# Substitutions in a minibinder against a HigA antidote protein

This site asks a binder to handle two kinds of chemistry at once. Acidic side chains, which are costly to pull out of water without a partner, sit beside tryptophan, tyrosine and aliphatic groups. The target is a HigA family addiction module antidote protein from Pseudomonadota, and the binder is a helical protein of 93 residues.

Target sequence: MHMHNPAHPGEILKDWLDDLDQTIAGFADRIDVSRTTMSKIINGHSRVTADVDLRLAAALGTTEGYWLRIQTQRDLWEAKQQARPNIQRLALAA

Starting binder: PSREERQRRALIKRLRRFATAIRAQEGTPKELLTLLPLFIKKGRRTPSEESKEVVAKLEELYKEAKKEPNSSDAYPEAAQQVEELLEELEKEQ

Computed backbone of the complex, before any changes:
Amino acid sequence: MHMHNPAHPGEILKDWLDDLDQTIAGFADRIDVSRTTMSKIINGHSRVTADVDLRLAAALGTTEGYWLRIQTQRDLWEAKQQARPNIQRLALAA
Amino acid sequence: PSREERQRRALIKRLRRFATAIRAQEGTPKELLTLLPLFIKKGRRTPSEESKEVVAKLEELYKEAKKEPNSSDAYPEAAQQVEELLEELEKEQ
Repeated sequence: MHMHNPAHPGEILKDWLDDLDQTIAGFADRIDVSRTTMSKIINGHSRVTADVDLRLAAALGTTEGYWLRIQTQRDLWEAKQQARPNIQRLALAA
Repeated sequence: PSREERQRRALIKRLRRFATAIRAQEGTPKELLTLLPLFIKKGRRTPSEESKEVVAKLEELYKEAKKEPNSSDAYPEAAQQVEELLEELEKEQ
């Protein structure tokens, strides 16, 4: 089922950090990511990479790929808000 | 916008982020068991009539998830229930 207007991964990450009493700068230092990169991810100006997902999994205990899946949910929803071309399904050989 | 309306909008936004986080989970409810206590704790610190209702529902979900912490069934049910709460809150005017 497709969720309407799913949150960006950065918004959810910010919630985690706030709930765990972590500052953006302090958390960036913990996972060896620049403060600028972390800030851009949280504000939605940079994508979560596989490398960052693995760093988040190590620090937060999330399942590997968790943050990438959040990003994918948002990406697909955004793409569906645009007009979509009519693409004919390939015919399968019987 | 009234203070109550601002609190309601903030609750909706936070619950939407929470629903998104649950929906992305695969397999066992690992992230759910982490997120629910944090959401519940924060909701109790800033109570409103609507937040009390949401917290009570989430406490029920937490109890159910704890009964079978390795069950993959808890995640779809929790996501659906949170999304139903969102729909209820978004309808109110």

All structures and binding outcomes here are computed predictions, not measurements. Each candidate is built on the template, meaning the best design so far. Residues belong to the binder unless marked as the target's.

## T46R and E77H

Variant T46R/E77H is predicted to bind about as well as the template, which stays unchanged. Neither loop position 46 nor position 77 in helix 4 holds a steady target contact, before or after.

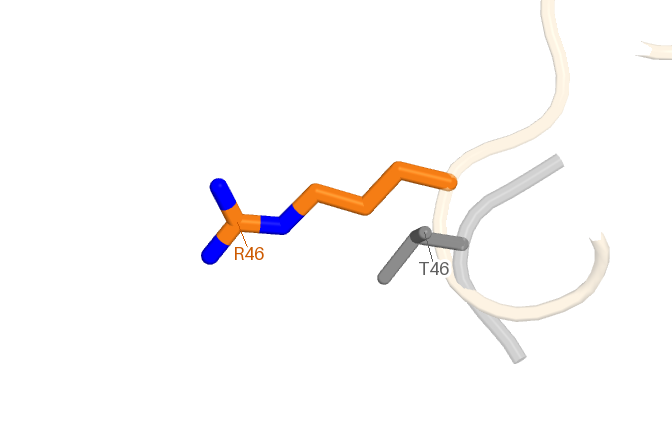
T46R, with the old side chain gray and the new one orange; target residues, blue in close-ups, are too distant to appear. Only one of the repeated predictions is pictured each time, with dashes for its possible hydrogen bonds; some don't hold up in repeat predictions, and the text doesn't count them.

## E26W, K30N and E31W

In the E26W/K30N/E31W variant, predicted binding is weaker than in the template. The substitutions remove loop residue Glu26, which pairs with target Arg69, and helix 2 residues Lys30 and Glu31, which hydrogen-bond to target Gly61 and Thr63. No reliable complex emerges, so the new contacts are unknown.

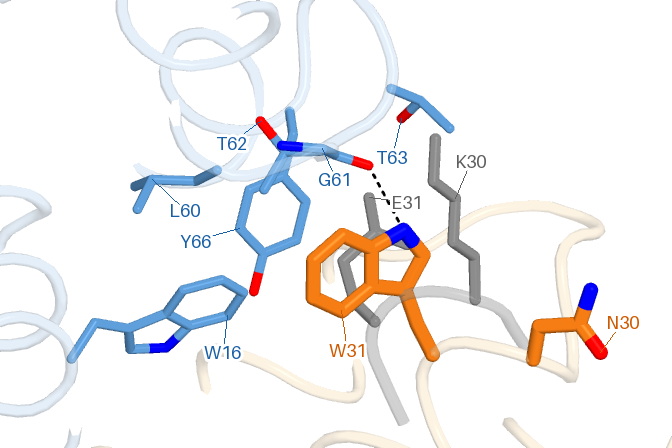
E31W and K30N near target Gly61, Thr63 and Tyr66.

## A21S, T34R and L38M

For A21S/T34R/L38M, the computed affinity improves. In helix 2, Arg34 keeps threonine's contact with target Trp16 and adds a salt bridge to target Asp19. Met38 spans target Asp15, Trp16 and Asp19, where leucine reaches only the last. In helix 1, Ser21 loses target Ile12 but retains a backbone hydrogen bond to target Tyr66.

Lys41 and Lys42 also gain bridges to target Asp19 and Asp15, respectively, so better charge matching is a plausible explanation. This candidate becomes the template.

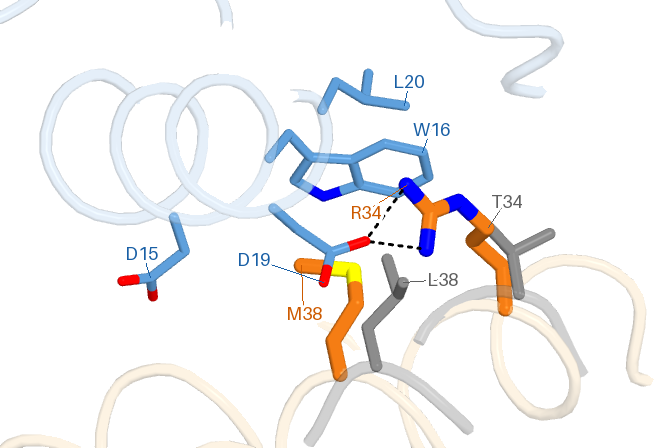
L38M and T34R beside target Asp15, Trp16 and Asp19.

## R23Q, M38K and L86A

Per the model, R23Q/M38K/L86A probably impairs recognition severely, and the binder cannot be placed reliably. In the template, loop residue Arg23 hydrogen-bonds to the backbone of target Met1, while Leu86 only grazes target Met3. Lysine may replace Met38's packing poorly despite the nearby acids, but that effect is not isolated.

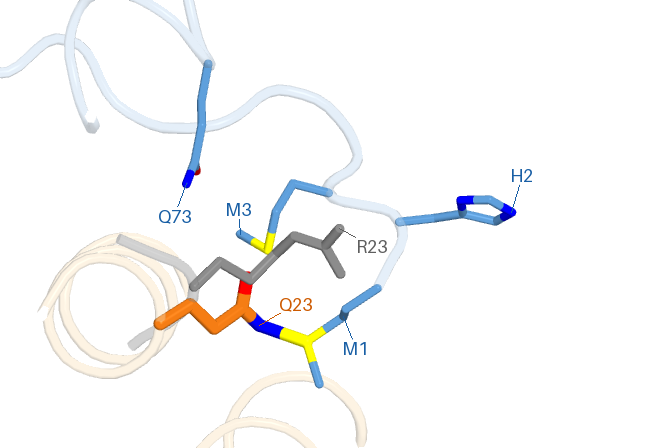
R23Q near target Met1, Met3 and Gln73.

## R17N, R23Y and L35M

Variant R17N/R23Y/L35M is modelled as a compromised binder. In helix 1, Asn17 offers target Asp15 a neutral hydrogen bond in place of a salt bridge. Tyr23 trades the bond to target Met1 for packing against target Met3, and Met35 stays on target Trp16. Lys41 also loses its bridge, suggesting that weaker charge pairing contributes.

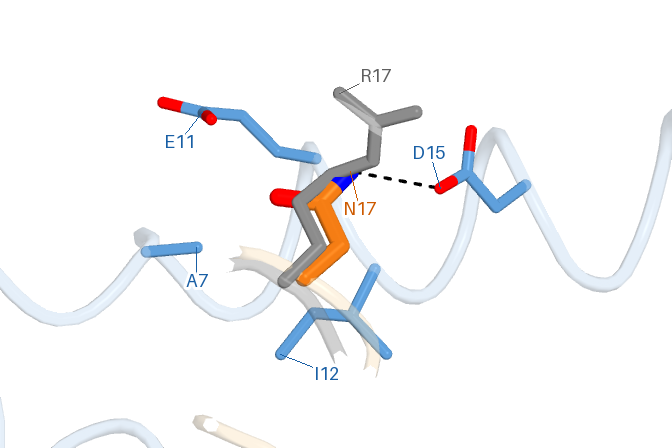
R17N beside target Glu11, Ile12 and Asp15.

## R16K, R17H and E31V

In the R16K/R17H/E31V variant, binding is expected to be far weaker, with no dependable pose. The template's Arg16 lies against target Met3 and Asn5, which lysine may cover less well. Mostly neutral histidine is a poor charge partner for target Asp15, and valine's side chain cannot hydrogen-bond to target Thr63.

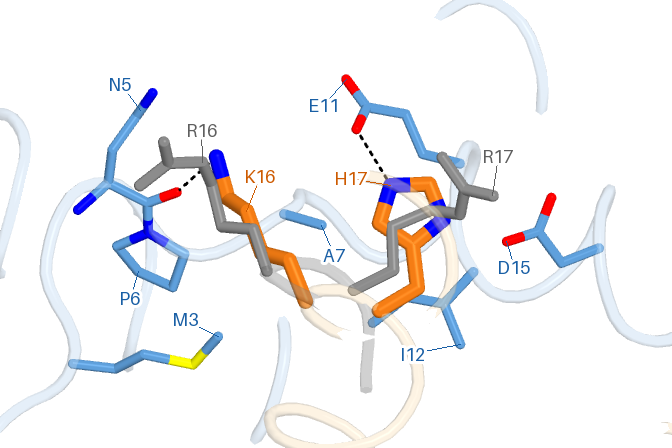
R17H and R16K near target Met3, Asn5 and Asp15.

## R16L, E26M and K42N

For R16L/E26M/K42N, the predicted affinity declines sharply. Neutral residues replace Arg16 and the salt-bridge partners of target Arg69 and Asp15. Lost charge pairing could be responsible, although the new complex is too uncertain to interpret.

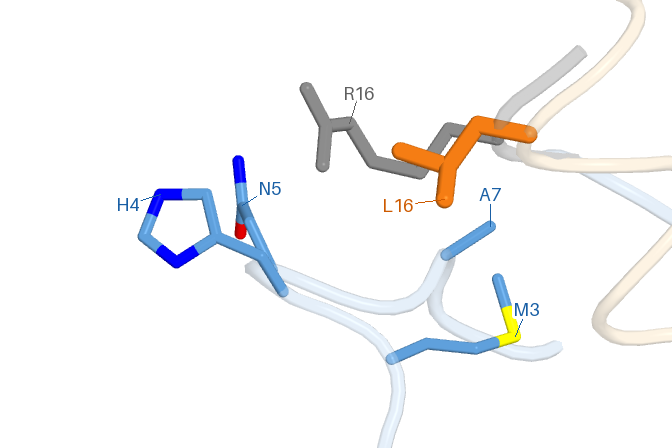
R16L near target Met3, His4 and Asn5.

## R3P, L35I and E53A

The model suggests that R3P/L35I/E53A probably enhances recognition, and all three are carried forward. Ile35 rests on target Trp16 as leucine does, while positions 3 and 53, in helices 1 and 3, make no lasting target contact. Glu31 picks up target Thr62, but the contacts do not really explain the gain.

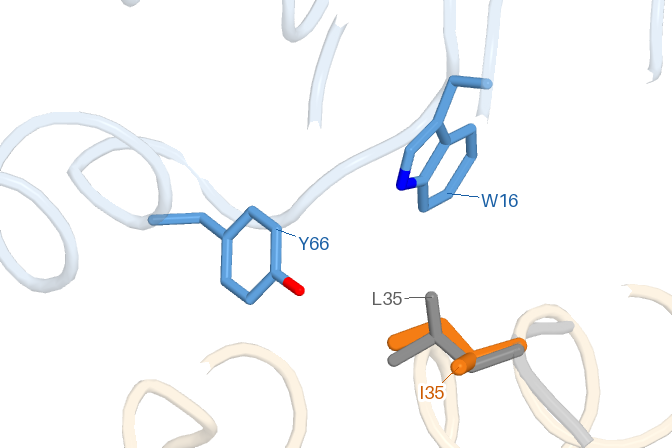
L35I beside target Trp16 and Tyr66.

## Q25A, E26G and K42A

Variant Q25A/E26G/K42A behaves as a poorer binder in the prediction. In the loop, Ala25 only brushes target Tyr66, against which glutamine packs. Gly26 and Ala42 give up the salt bridges to target Arg69 and Asp15, presumably because they lack both reach and charge.

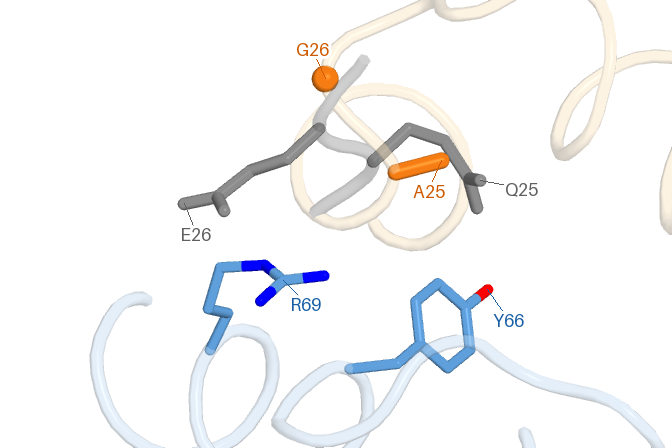
Q25A and E26G near target Tyr66 and Arg69.

## A24E and E31T

In the A24E/E31T variant, computed binding is stronger, making this the new template. Thr31 preserves the hydrogen bonds to target Thr63 and the packing against target Tyr66, while exchanging target Thr62 for target Trp16. Loop residue Glu24 loses most of alanine's contacts, but Arg23 now leans on target Met3 and Gln73. Either substitution could account for the gain.

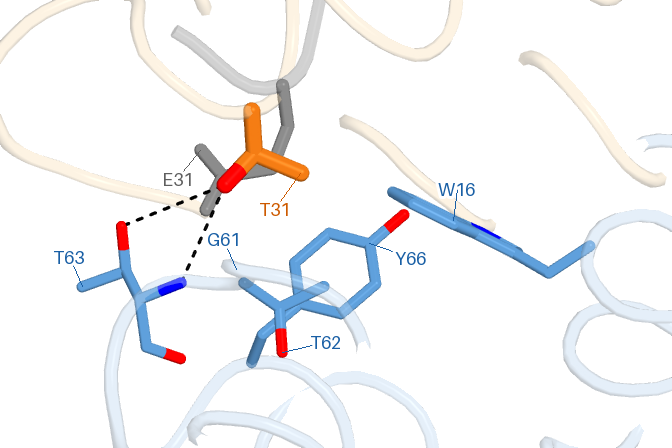
E31T among target Trp16, Thr63 and Tyr66.

## K41E and K42R

For K41E/K42R, the modelled affinity falls steeply. Glu41 loses the bridge to target Asp19, while Arg42 switches from target Asp15 to that residue. Arg34 and Met38 both come off target Trp16. A negative charge on helix 2 plausibly repels this acidic patch.

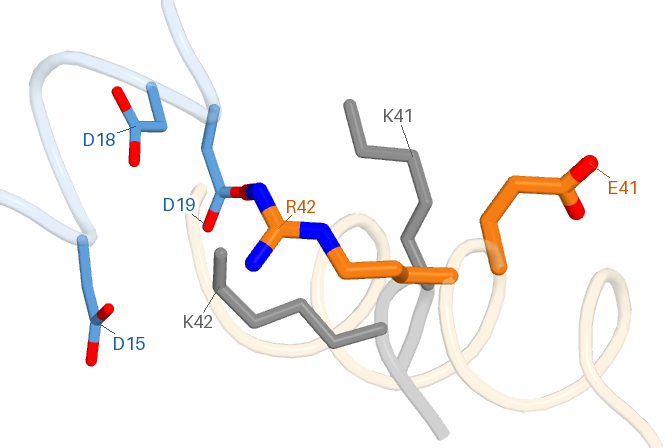
K42R and K41E near target Asp15, Asp18 and Asp19.

## R23F, R34M and F39R

Per the model, R23F/R34M/F39R probably does heavy damage to recognition. Phe23 packs against target Met1 and Met3 without arginine's hydrogen bond, and Met34 loses target Trp16 and Asp19. The binder shifts, with Arg39 bridging to target Asp19 and Asp21 where phenylalanine touches target Asp15. These new bridges apparently cannot offset the losses, which include Ile35 and Met38 leaving target Trp16.

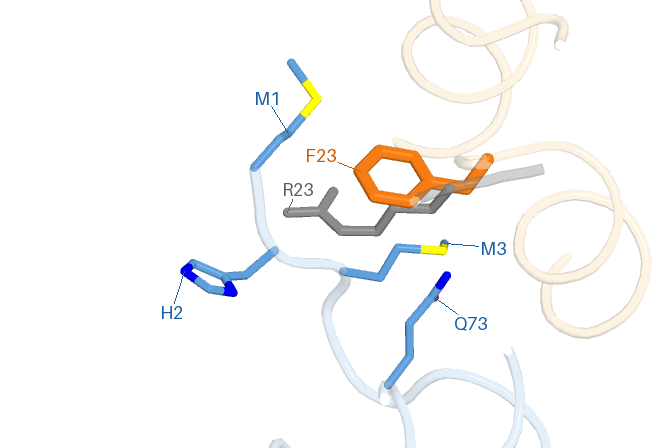
R23F beside target Met1, His2 and Met3.

## E24A and R34M

Variant E24A/R34M is predicted to be a badly compromised binder. Ala24 recovers its contacts with target Tyr66, Arg69 and Ile70. Met34 still touches target Trp16 but cannot pair with target Asp19. Since earlier templates tolerate Ala24, the missing charge at 34 is the likelier cause.

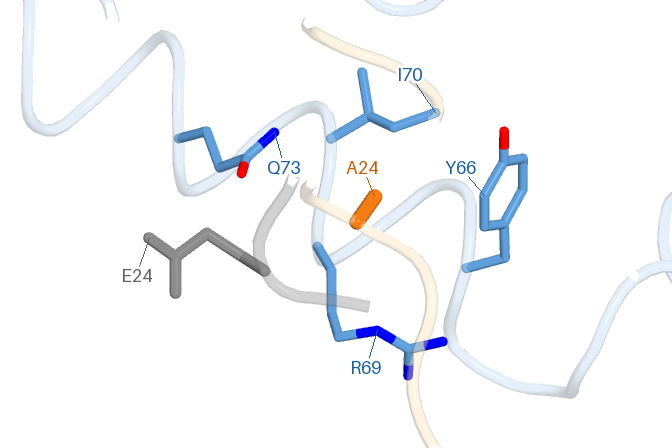
E24A near target Tyr66, Arg69 and Ile70.

## R17L, R34Y and I35F

In the R17L/R34Y/I35F variant, modelled binding is much weaker than in the template. Leu17 touches target Asp15 without a salt bridge, Tyr34 leaves target Trp16 and Asp19 for target Leu20, and bulkier Phe35 spreads across all three. The binder shifts, and Arg14's new bridges to the two aspartates seem insufficient compensation.

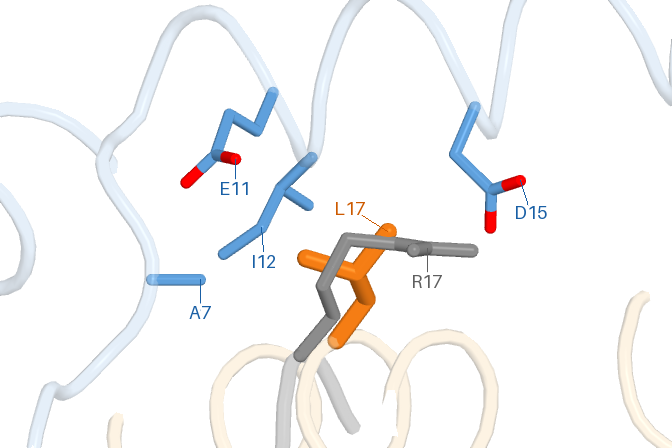
R17L beside target Ala7, Glu11 and Asp15.

## A19L, T31L and P37R

For A19L/T31L/P37R, the predicted affinity improves, and the candidate becomes the template. In helix 1, Leu19 packs against target Met3, which alanine hardly reaches. Leu31 gives up threonine's hydrogen bonds and sits against target Trp16, Thr62 and Tyr66, while Glu26's backbone gains bonds to target Thr63 and Arg69. Greater hydrophobic burial may help. Arg37 has no stable target contact, though removing proline could steady helix 2.

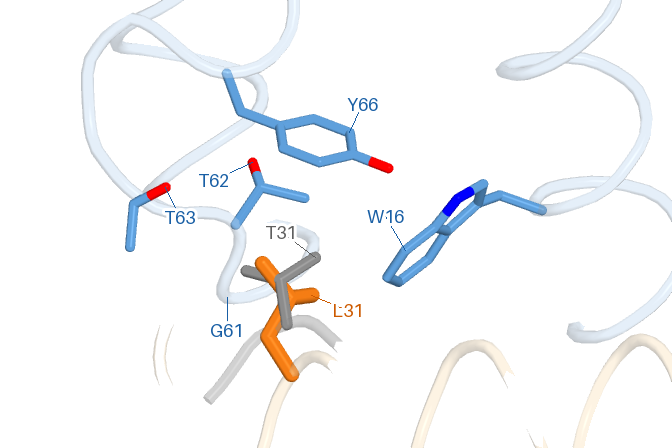
T31L among target Trp16, Thr62 and Tyr66.

## L19T, L31N and K41R

By the model's account, L19T/L31N/K41R probably weakens recognition greatly. Thr19 loses target Met3, and polar Asn31 only skims target Trp16, Gly61 and Thr62. Arg41 preserves the bridge to target Asp19, which points toward lost nonpolar packing as the cause.

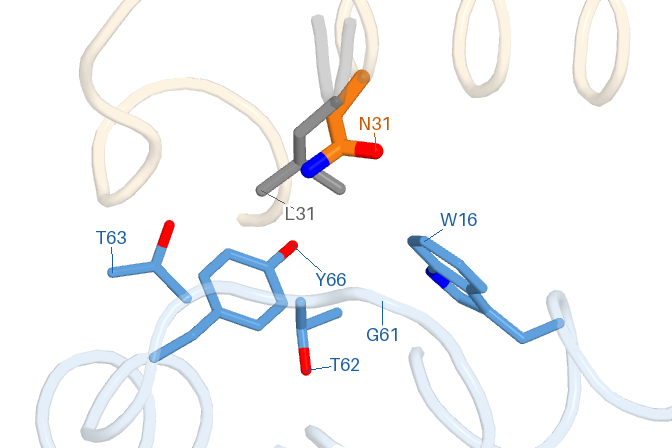
L31N near target Trp16, Gly61 and Thr62.

## The resulting design

The best design overall is the A19L/T31L/P37R candidate, predicted to bind far better than the start, with a confidently modelled interface. Relative to the start, it carries R3P, A19L, A21S, A24E, E31L, T34R, L35I, P37R, L38M and E53A.

Final sequence: PSPEERQRRALIKRLRRFLTSIREQEGTPKLLLRILRMFIKKGRRTPSEESKAVVAKLEELYKEAKKEPNSSDAYPEAAQQVEELLEELEKEQ

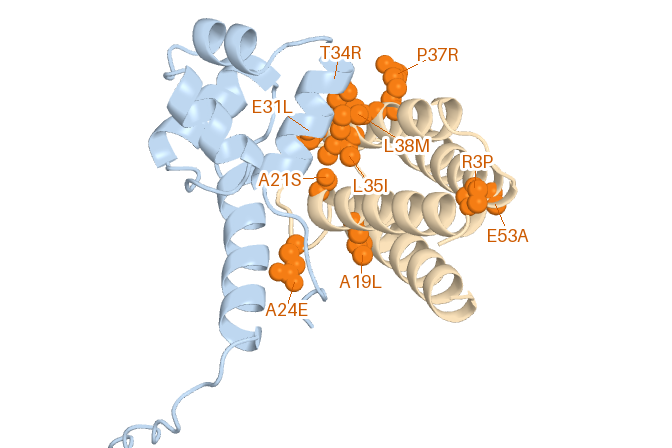
The final complex, with the target pale blue, the binder pale orange and side chains that differ from the start as orange spheres.

## What this target wants

Because substitutions always come in groups here, individual preferences are inferences. The predictions favor positive side chains facing the target's acidic helix: Arg17 and Lys42 for target Asp15, and Arg34 and Lys41 for target Asp19. They also favor nonpolar packing, with Leu31 and Met38 around target Trp16 and Leu19 on target Met3. Arg16, Thr20 and Arg23 hydrogen-bond to the target's N-terminal backbone, while Gln25 and the backbone of Glu26 supply polar contacts near target Arg69.

The predictions disfavor candidates that neutralize Arg17 or Arg34, put an acid at 41, trim the loop side chains at 25 and 26, or replace both Leu19 and Leu31 with small polar residues.